Designing a minibinder against a Romboutsia nuclease

The target was a nuclease from Romboutsia, or possibly one domain of it, and the binder was a helical miniprotein of 92 residues.

Target sequence: MFLKNKKNLLVSLIASLALFVGGCSSNQNTVKQSSTVSSSNISTNSHTSAISNKIDINNIGNNVIKATVDRVVDGDTVEIILPSGEEVDTRLLLIDTPETKHPNLGVQKFGPEASEFAKSVLQQGDTVYFELDGKSKTDKYGRYLGYLWYTCPEHSTVEMYNERVVEEGLARVGYIYDQTKHLDALLETETVAKNNKANIWSIDGYVTDKGFDMSKVDTSSDIDSSPNDTSSGDSSEVVYLNGGKSSSNVFHKSSNAHGMKGAVKTTKKDAIDKGYTPCSSCFK

Starting binder: EGTISFASVLEILERLAALSSGRFSPAQIQEVLQALQQAQGRNGRLTDGQIEEVLARLAQTNPFAAMAREVFQARFRADRDRDRDRDRDRDR

Computed backbone of the complex, before any changes:
Amino acid sequence: MFLKNKKNLLVSLIASLALFVGGCSSNQNTVKQSSTVSSSNISTNSHTSAISNKIDINNIGNNVIKATVDRVVDGDTVEIILPSGEEVDTRLLLIDTPETKHPNLGVQKFGPEASEFAKSVLQQGDTVYFELDGKSKTDKYGRYLGYLWYTCPEHSTVEMYNERVVEEGLARVGYIYDQTKHLDALLETETVAKNNKANIWSIDGYVTDKGFDMSKVDTSSDIDSSPNDTSSGDSSEVVYLNGGKSSSNVFHKSSNAHGMKGAVKTTKKDAIDKGYTPCSSCFK
Amino acid sequence: EGTISFASVLEILERLAALSSGRFSPAQIQEVLQALQQAQGRNGRLTDGQIEEVLARLAQTNPFAAMAREVFQARFRADRDRDRDRDRDRDR
């Protein structure tokens, strides 16, 4: 029985309580047992992806771009280098991480943690695979729209960053439009993270269908990291919400922005506290 | 009308069970699968209401049914609240 069962025993000895060090180490934290409590033989939680239609990195289709990580901006914003050498911004589909340096939203709770997680699995110079979803490869700002795949160096497994950050409870599923290839899998992963009360889900009411509600964060226990004390915008500024004609979660500078009717007047602080986000056209 | 094939429901439940890795007994998972299989129409399809009714009943005693119910409720909300491209311009 030379070496035959040692790998299986190592995998099956996952600690019942694990500390994650990075994306490649979530399921494979079992290999880093020195960073967690003693594993029990009961744990069968090897890392499992909800994604049944993974990309094939050995035979990539026309809908996948082999690229290089240029820079992680925050948890849902990554810059990549295309095969042409062009540097481009990406918009990672179907996810929303709390903000870290948004000019209007400021720092939101778990934003720094999401950014650190992204940097732990997506390092400058890493080869990544950007999967496009449908006909539109960019938005009107030139951002590439898709799902970001990477290889775990320790296990040579292909993992989707969009799923991994949701699994960690560092992103919500949001911004659901017509590009929904992986929506079902991401909702399944989100439901598990929510049931585990992971990170953003550990604070009741923090995650909303519109974003993150900073009014749910108890400032009495975390004074040094008060969420909106570093807001760059005038929080008393008048902004306008769509009066119920759209499921849009954005606020605008004008009561007639983009042909809006039935605008609800409020303050920027109130809109942000309710989970509204700034319209990108109004608040460039 | 919003219907989903039982094959698609099965695929969702199998993924959820795999993500939950040993958290639920085979009997708990099988109870949910059998109940949804029995609820499907002659065309092998289920409505949102049929799925919710089965899962809500089973969730009283079956924790896998409770989690599956949350998944299908999230799907129903996502389909109902899906916006048009208009608001994507806000995102970066």

The site centred on a target helix bearing acidic Asp184 and Glu188, then Thr191, Val192 and Asn195, beside a loop holding Ile176 and Tyr177. The binder met it with helices 1 and 4 and a tail of alternating arginines and aspartates. Every structure and effect on binding described here was computed, not measured. A script chose the mutations, applying each round's to the best design so far, the baseline.

Round 1. The binder received arginine in place of Ser8, aspartate in place of Glu70 and asparagine in place of Asp85. Ser8, in helix 1, had no lasting target contact. In helix 4, Glu70 lay against target Thr191 and hydrogen-bonded to Asn195, while Asp85 grazed target Tyr177. With these mutations, predicted affinity rose, and the design became the baseline. Arg8 formed a salt bridge with target Asp184, and Asn85 hydrogen-bonded to the backbone of target Ile176 while resting on Tyr177. Asp70 only skimmed target Thr191. The pose shifted, and binder Arg15 gained a salt bridge with target Glu163. Charge pairing and the new amide hydrogen bond plausibly helped, though no mutation could be credited alone.

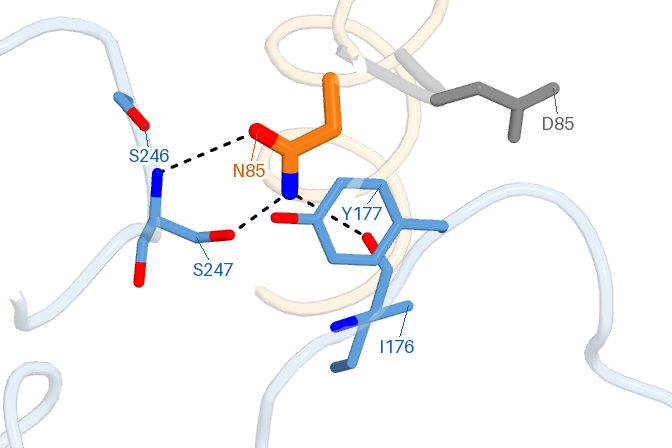
Asparagine (orange) in place of binder Asp85 (gray, overlaid on the new pose), with target Ile176, Tyr177, Ser246 and Ser247 in blue. Each close-up shows one of several predicted models, with close polar atoms joined by dashes; some don't hold up in repeat predictions, and the text doesn't count them.

Round 2. Glutamate went in place of binder Leu13, a helix 1 residue with no regular partner on the target. This made for a worse predicted binder and was dropped. The glutamate found no partner either, although the pose moved. The contacts did not explain the loss; perhaps a charge disturbed the binder's own packing.

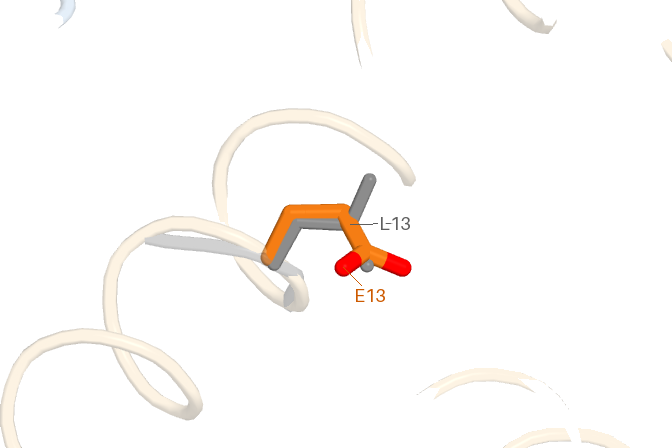
Glutamate in place of binder Leu13, with no target residue near enough to show.

Round 3. Alanine was tried in place of binder Leu10, also in helix 1 and without a consistent target contact. The mutation left predicted affinity about the same, so the leucine stayed. Alanine made no lasting contact, and in a shifted pose binder Arg90 reached target Leu145. A large side chain seemed dispensable here in this baseline.

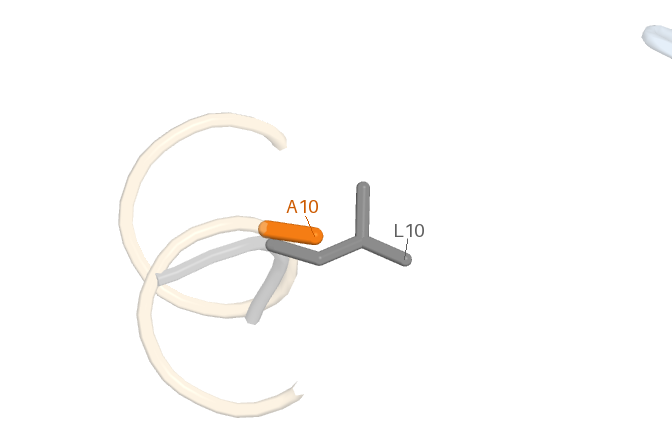
Alanine in place of binder Leu10, with no target residue within drawing distance.

Round 4. Histidine went in place of binder Asp70, which brushed target Thr191 from helix 4. Predicted affinity was compromised, and the baseline stood. Histidine touched the same threonine just as lightly, while the pose changed and binder Arg82 met target Asp178. These contacts offered no clear reason for the decline.

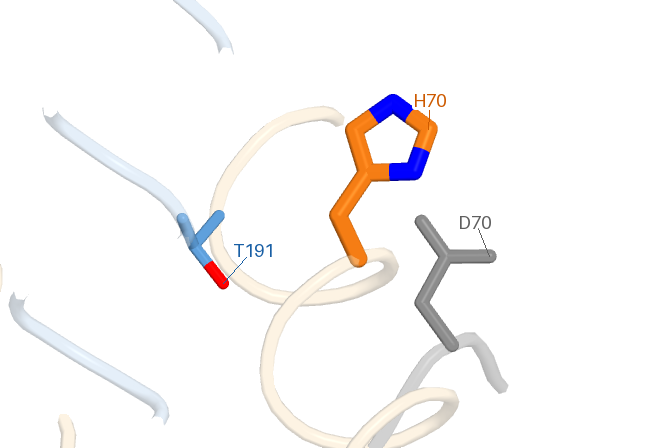
Histidine in place of binder Asp70, beside target Thr191.

Round 5. Glutamate went in place of binder Asn85, the helix 4 residue that bonded to the backbone of target Ile176 and leaned on Tyr177. When the binder carried it, predicted affinity fell, so asparagine was retained. Glu85 settled against target Tyr175 and used its own backbone to bond to Tyr177, but the Ile176 bond disappeared. Binder Arg90 also let go of target Tyr177 and Gln179. Asparagine's amide can donate a hydrogen bond where a carboxylate cannot, which may be why it better suited this loop.

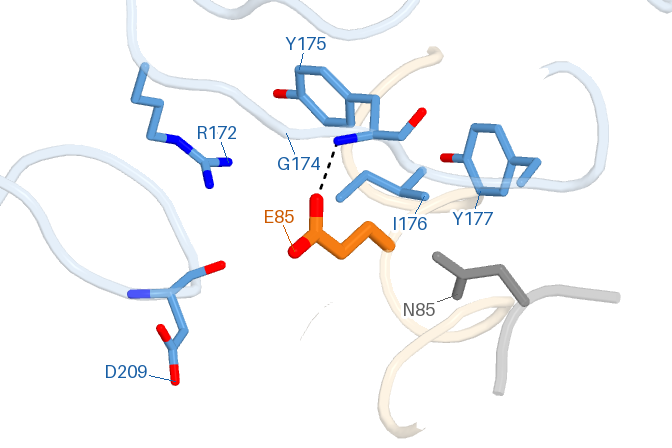
Glutamate in place of binder Asn85, near target Tyr175, Ile176, Tyr177 and Asp209.

Round 6. Serine was put in place of binder Gln30, a helix 2 residue lacking any stable target contact. This made for an essentially unchanged binder in the prediction, and it was not adopted. Serine was equally unengaged, suggesting that the position contributed little at this stage. Elsewhere, binder Arg82 traded target Tyr177 for Thr180.

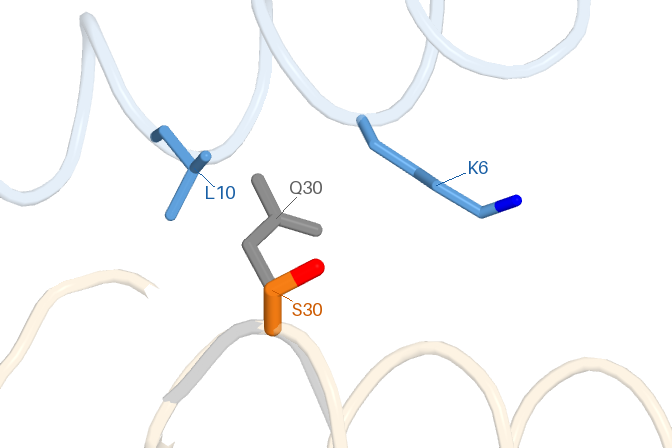
Serine in place of binder Gln30, with target Lys6 and Leu10.

Round 7. The binder took glutamine in place of Glu14, leucine in place of Met67 and aspartate in place of Asn85. Glu14, in helix 1, had no regular target partner; in helix 4, Met67 rested on target Asn195, and Asn85 held target Ile176 and Tyr177. The mutations severely compromised predicted affinity and were discarded. Gln14 grazed target Leu13, and Leu67 spread over target Thr191, Val192 and Asn195. Asp85, however, only brushed the target loop, and binder Arg90 again lost its hold there. The resemblance to round 5 cast suspicion on the acid at position 85.

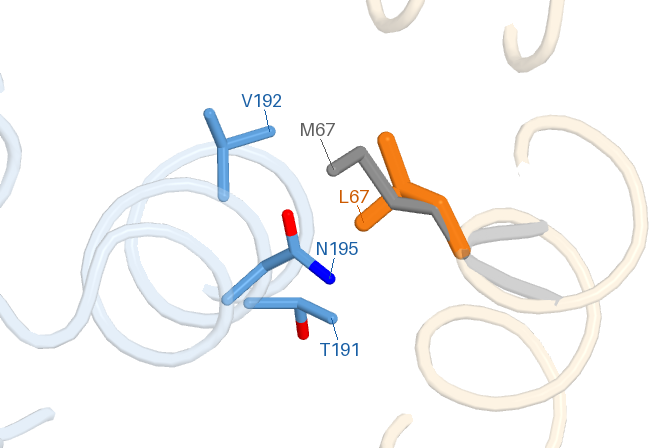
Leucine in place of binder Met67, with target Thr191, Val192 and Asn195.

Round 8. This round put tyrosine in place of binder Glu14, leucine in place of Asp70 and phenylalanine in place of Arg90. Glu14 was unengaged and Asp70 skimmed target Thr191. In the tail, Arg90 lay on target Tyr177 and hydrogen-bonded to Gln179, close to the like charge of target Arg91. The predicted verdict was weaker binding, and the baseline remained. Tyr14 and Leu70 added no contacts. Phe90 nestled against target Arg91, Tyr175 and Tyr177 without the hydrogen bond, and binder Arg92 lost its salt bridge to target Glu99. Aromatic packing may have been a poor trade for those polar links.

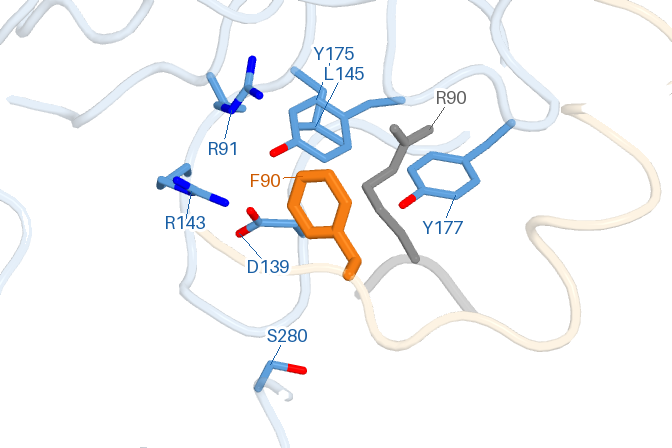
Phenylalanine in place of binder Arg90, among target Arg91, Tyr175 and Tyr177.

Round 9. Asparagine went in place of binder Arg8, serine in place of Glu11 and aspartate in place of Asn85. In helix 1, Arg8 paired with target Asp184 and Glu11 had no lasting contact; Asn85 held target Ile176 and Tyr177. With this set, predicted affinity fell sharply, and none was kept. Neither Asn8 nor Ser11 engaged the target. Asp85 bonded through its backbone to target Tyr177, but the Ile176 bond and binder Arg90's grip on that loop were gone. Weakening separate parts of the interface together probably accounted for the size of the drop.

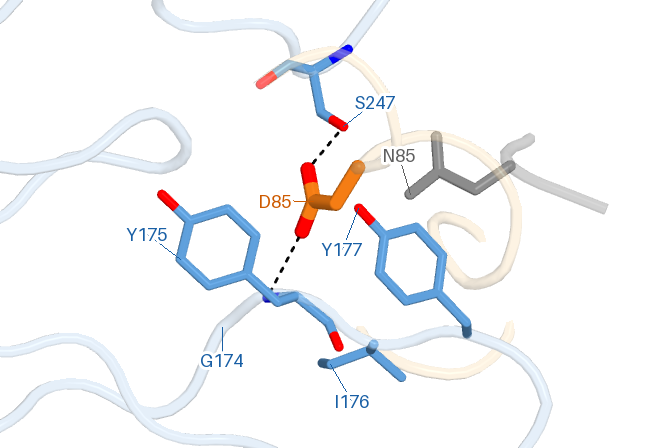
Aspartate in place of binder Asn85, near target Tyr175, Ile176 and Tyr177.

Round 10. Leucine was tried in place of binder Asp91, a tail residue in faint contact with target Tyr141 and Tyr177. It made for a poorer modelled binder and was set aside. Leu91 pressed against target Asp139, while binder Arg90 left target Tyr177 and binder Arg92 lost its backbone bond to target Arg91. A greasy side chain in these charged surroundings may have pulled the tail out of position.

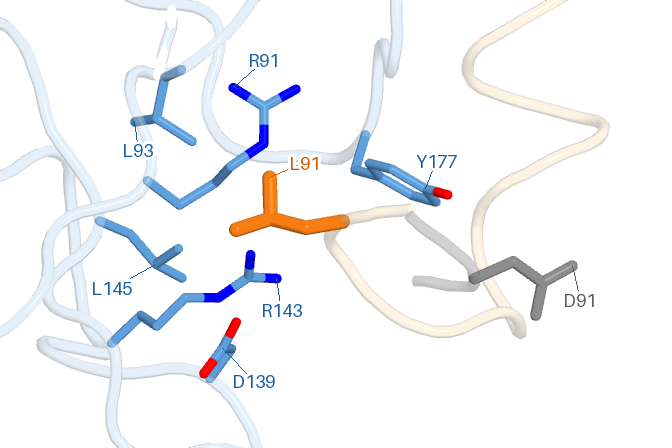
Leucine in place of binder Asp91, with target Arg91, Asp139, Arg143 and Tyr177.

Round 11. Tyrosine went in place of binder Leu19, which sat in helix 1 against target Glu188 and Val192. The mutation reduced predicted affinity, so leucine stayed. Tyr19 hydrogen-bonded to target Glu163 and Thr189 but left Val192, and binder Arg15 lost its bonds to target Thr189 and the Ala185 backbone. The larger, polar ring apparently gained its hydrogen bonds at a neighbour's expense.

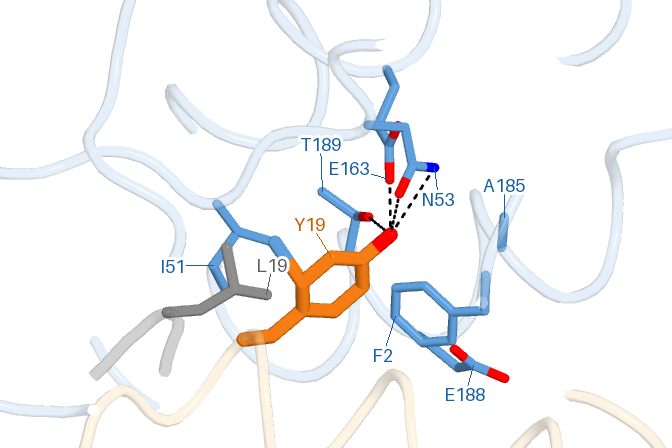
Tyrosine in place of binder Leu19, beside target Glu163, Ala185, Glu188 and Thr189.

Round 12. The binder received leucine in place of Glu14, valine in place of Ala78 and leucine in place of Arg90. Glu14 had no firm contact, Ala78 in helix 4 grazed target Ile176, Leu183 and Leu187, and Arg90 held target Tyr177 and Gln179. Predicted affinity was badly compromised, and the set was dropped. Leu14 met target Leu13, Leu17 and Ile51, and Val78 met target Leu187. But Leu90 had no stable partner, and binder Asn85 came away from target Ile176 and Tyr177. Releasing that loop likely outweighed the added hydrophobic contact.

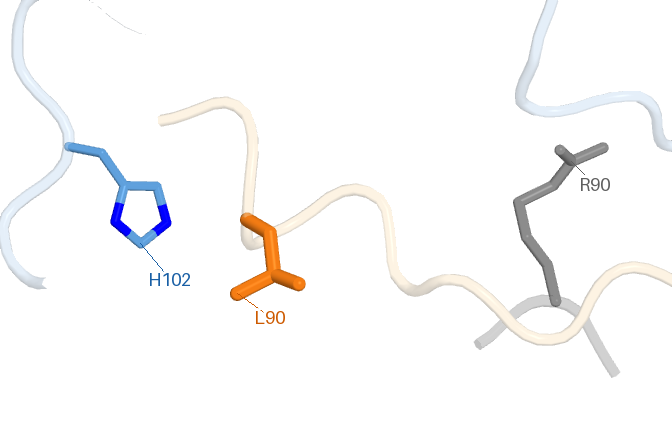
Leucine in place of binder Arg90, with target His102.

Round 13. Methionine went in place of binder Ile12, which lay against target Glu188 from helix 1. With methionine there, predicted affinity rose, giving a new baseline. Met12 reached target Asp184 as well as Glu188. Further off, binder Glu14 met target Leu13, binder Gln30 met target Ile14, and binder Arg82 met target Asp178. The longer, unbranched side chain probably fitted better along the carbon stems of the target helix's acidic residues.

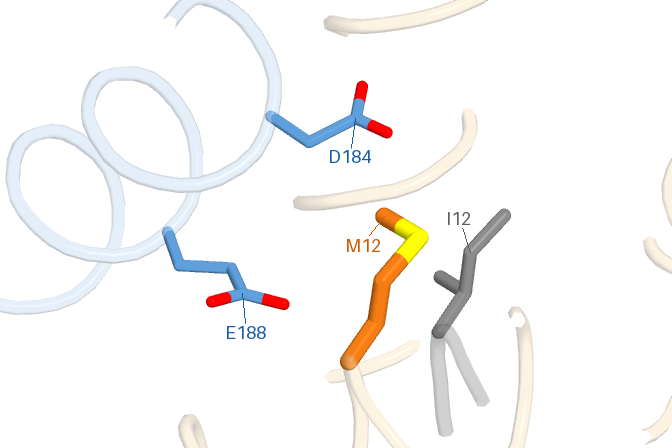
Methionine in place of binder Ile12, with target Asp184 and Glu188.

Round 14. Leucine was tried alone in place of binder Met67, which rested on target Asn195. This made for a binder of about equal predicted strength, and methionine was retained. Leu67 lay on the same asparagine, so either hydrophobic side chain seemed adequate. That argued against blaming it for round 7, although the baseline had since changed.

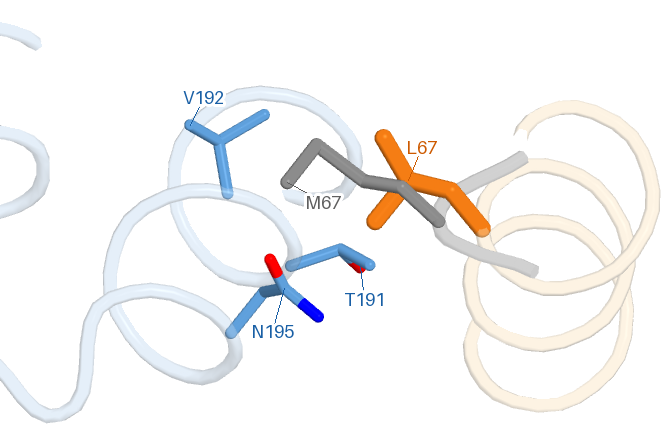
Leucine in place of binder Met67, near target Thr191, Val192 and Asn195.

Round 15. Glutamine went in place of binder Glu14, glutamate in place of Gln37 and glutamine in place of Asp81. Glu14 now leaned on target Leu13, Gln37 in helix 2 brushed target Lys6, Lys7 and Leu10, and Asp81 in helix 4 grazed target Ile176. The mutations left predicted affinity roughly level and were not carried forward. Gln14 kept the same partner, Glu37 skimmed target Val37, Ser38 and Ser39, and Gln81 sat more firmly on target Ile176. Binder Asp91 lost a salt bridge to target Lys140, so gains and losses may have cancelled.

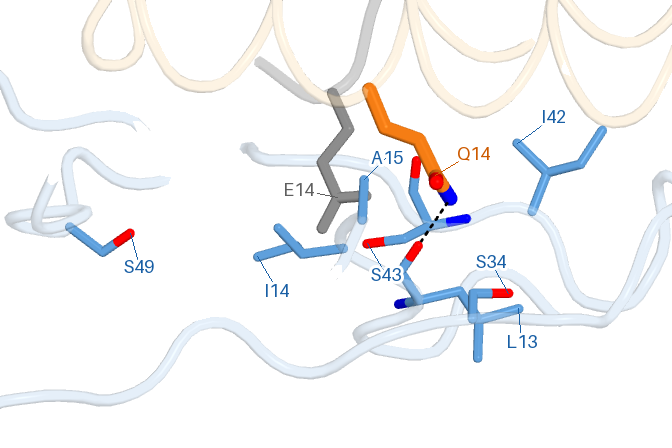
Glutamine in place of binder Glu14, near target Leu13, Ile14 and Ala15.

Round 16. The binder took valine in place of Arg23, lysine in place of Arg82 and leucine in place of Arg90. Arg23, in a loop, hydrogen-bonded to target Asn195; Arg82, in helix 4, lay on target Tyr177 and Asp178; Arg90 held target Tyr177 and Gln179. Computed affinity came out lower, and the baseline stood. Val23 lost contact, Lys82 rested on target Ile176 and Tyr177, and Leu90 merely brushed target Lys140 and Tyr141. Valine and leucine cannot make arginine's side-chain hydrogen bonds, a plausible cause, though their effects were not separated.

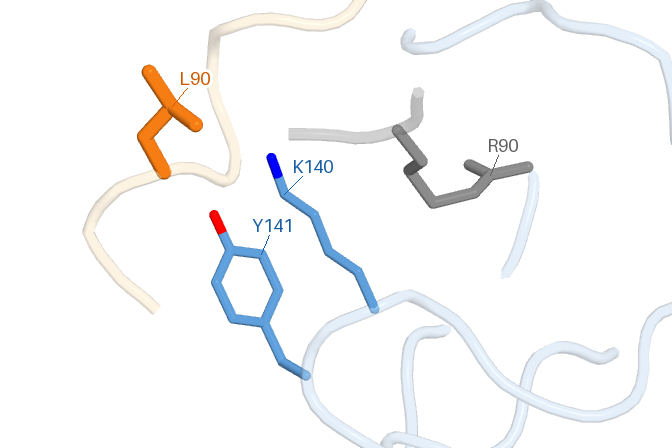
Leucine in place of binder Arg90, with target Lys140 and Tyr141.

Round 17. Tyrosine went in place of binder Phe6, phenylalanine in place of Leu19 and lysine in place of Val71. In helix 1, Phe6 grazed target Leu10 and Leu19 lay on target Glu188 and Val192; in helix 4, Val71 met target Glu188 and Thr191. With these aboard, predicted affinity fell steeply, and the variant was discarded. It could not be placed reliably on the target, so its contacts were unknown. Crowding around target Glu188 was one possible explanation.

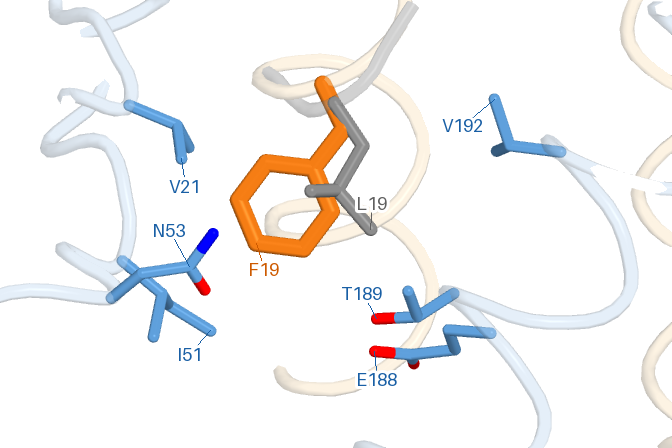
Phenylalanine in place of binder Leu19, overlaid on the earlier pose, with target Glu188, Thr189 and Val192.

The best design was the one from round 13, carrying Arg8, Asp70 and Asn85 from round 1 together with Met12. It was predicted to bind far better than the starting design, with a confidently modelled interface.

Final binder: EGTISFARVLEMLERLAALSSGRFSPAQIQEVLQALQQAQGRNGRLTDGQIEEVLARLAQTNPFAAMARDVFQARFRADRDRDRNRDRDRDR

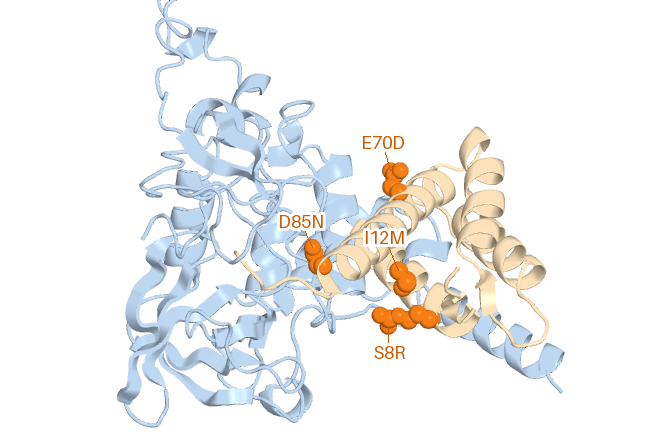
The final complex, with the target in pale blue, the binder in pale orange and side chains that differ from the start as orange spheres.

Along the target's acidic helix, the predictions favored positive charges surrounding medium-sized hydrophobic side chains. Binder Arg8 and Arg75 paired with target Asp184, and binder Arg15 with target Glu188 and nearby Glu163. Among them, methionine was preferred to isoleucine at binder position 12 and leucine to tyrosine at 19. Binder Val71 packed alongside, and position 67 accepted methionine or leucine.

At the target loop around Tyr177, the predictions favored hydrogen-bond donors: asparagine at binder position 85 and probably arginine at 90, which was only ever changed alongside other residues. The charged tail extended that hold, with binder Asp91 pairing with target Lys140 and binder Arg92 with target Glu99.

The changes to avoid in the binder, by these predictions, were acids at 13 or 85, histidine at 70, aromatic bulk at 19 and hydrophobic replacements at 90 or 91. Extra packing did not pay when it came at the cost of the hydrogen bonds to the target loop.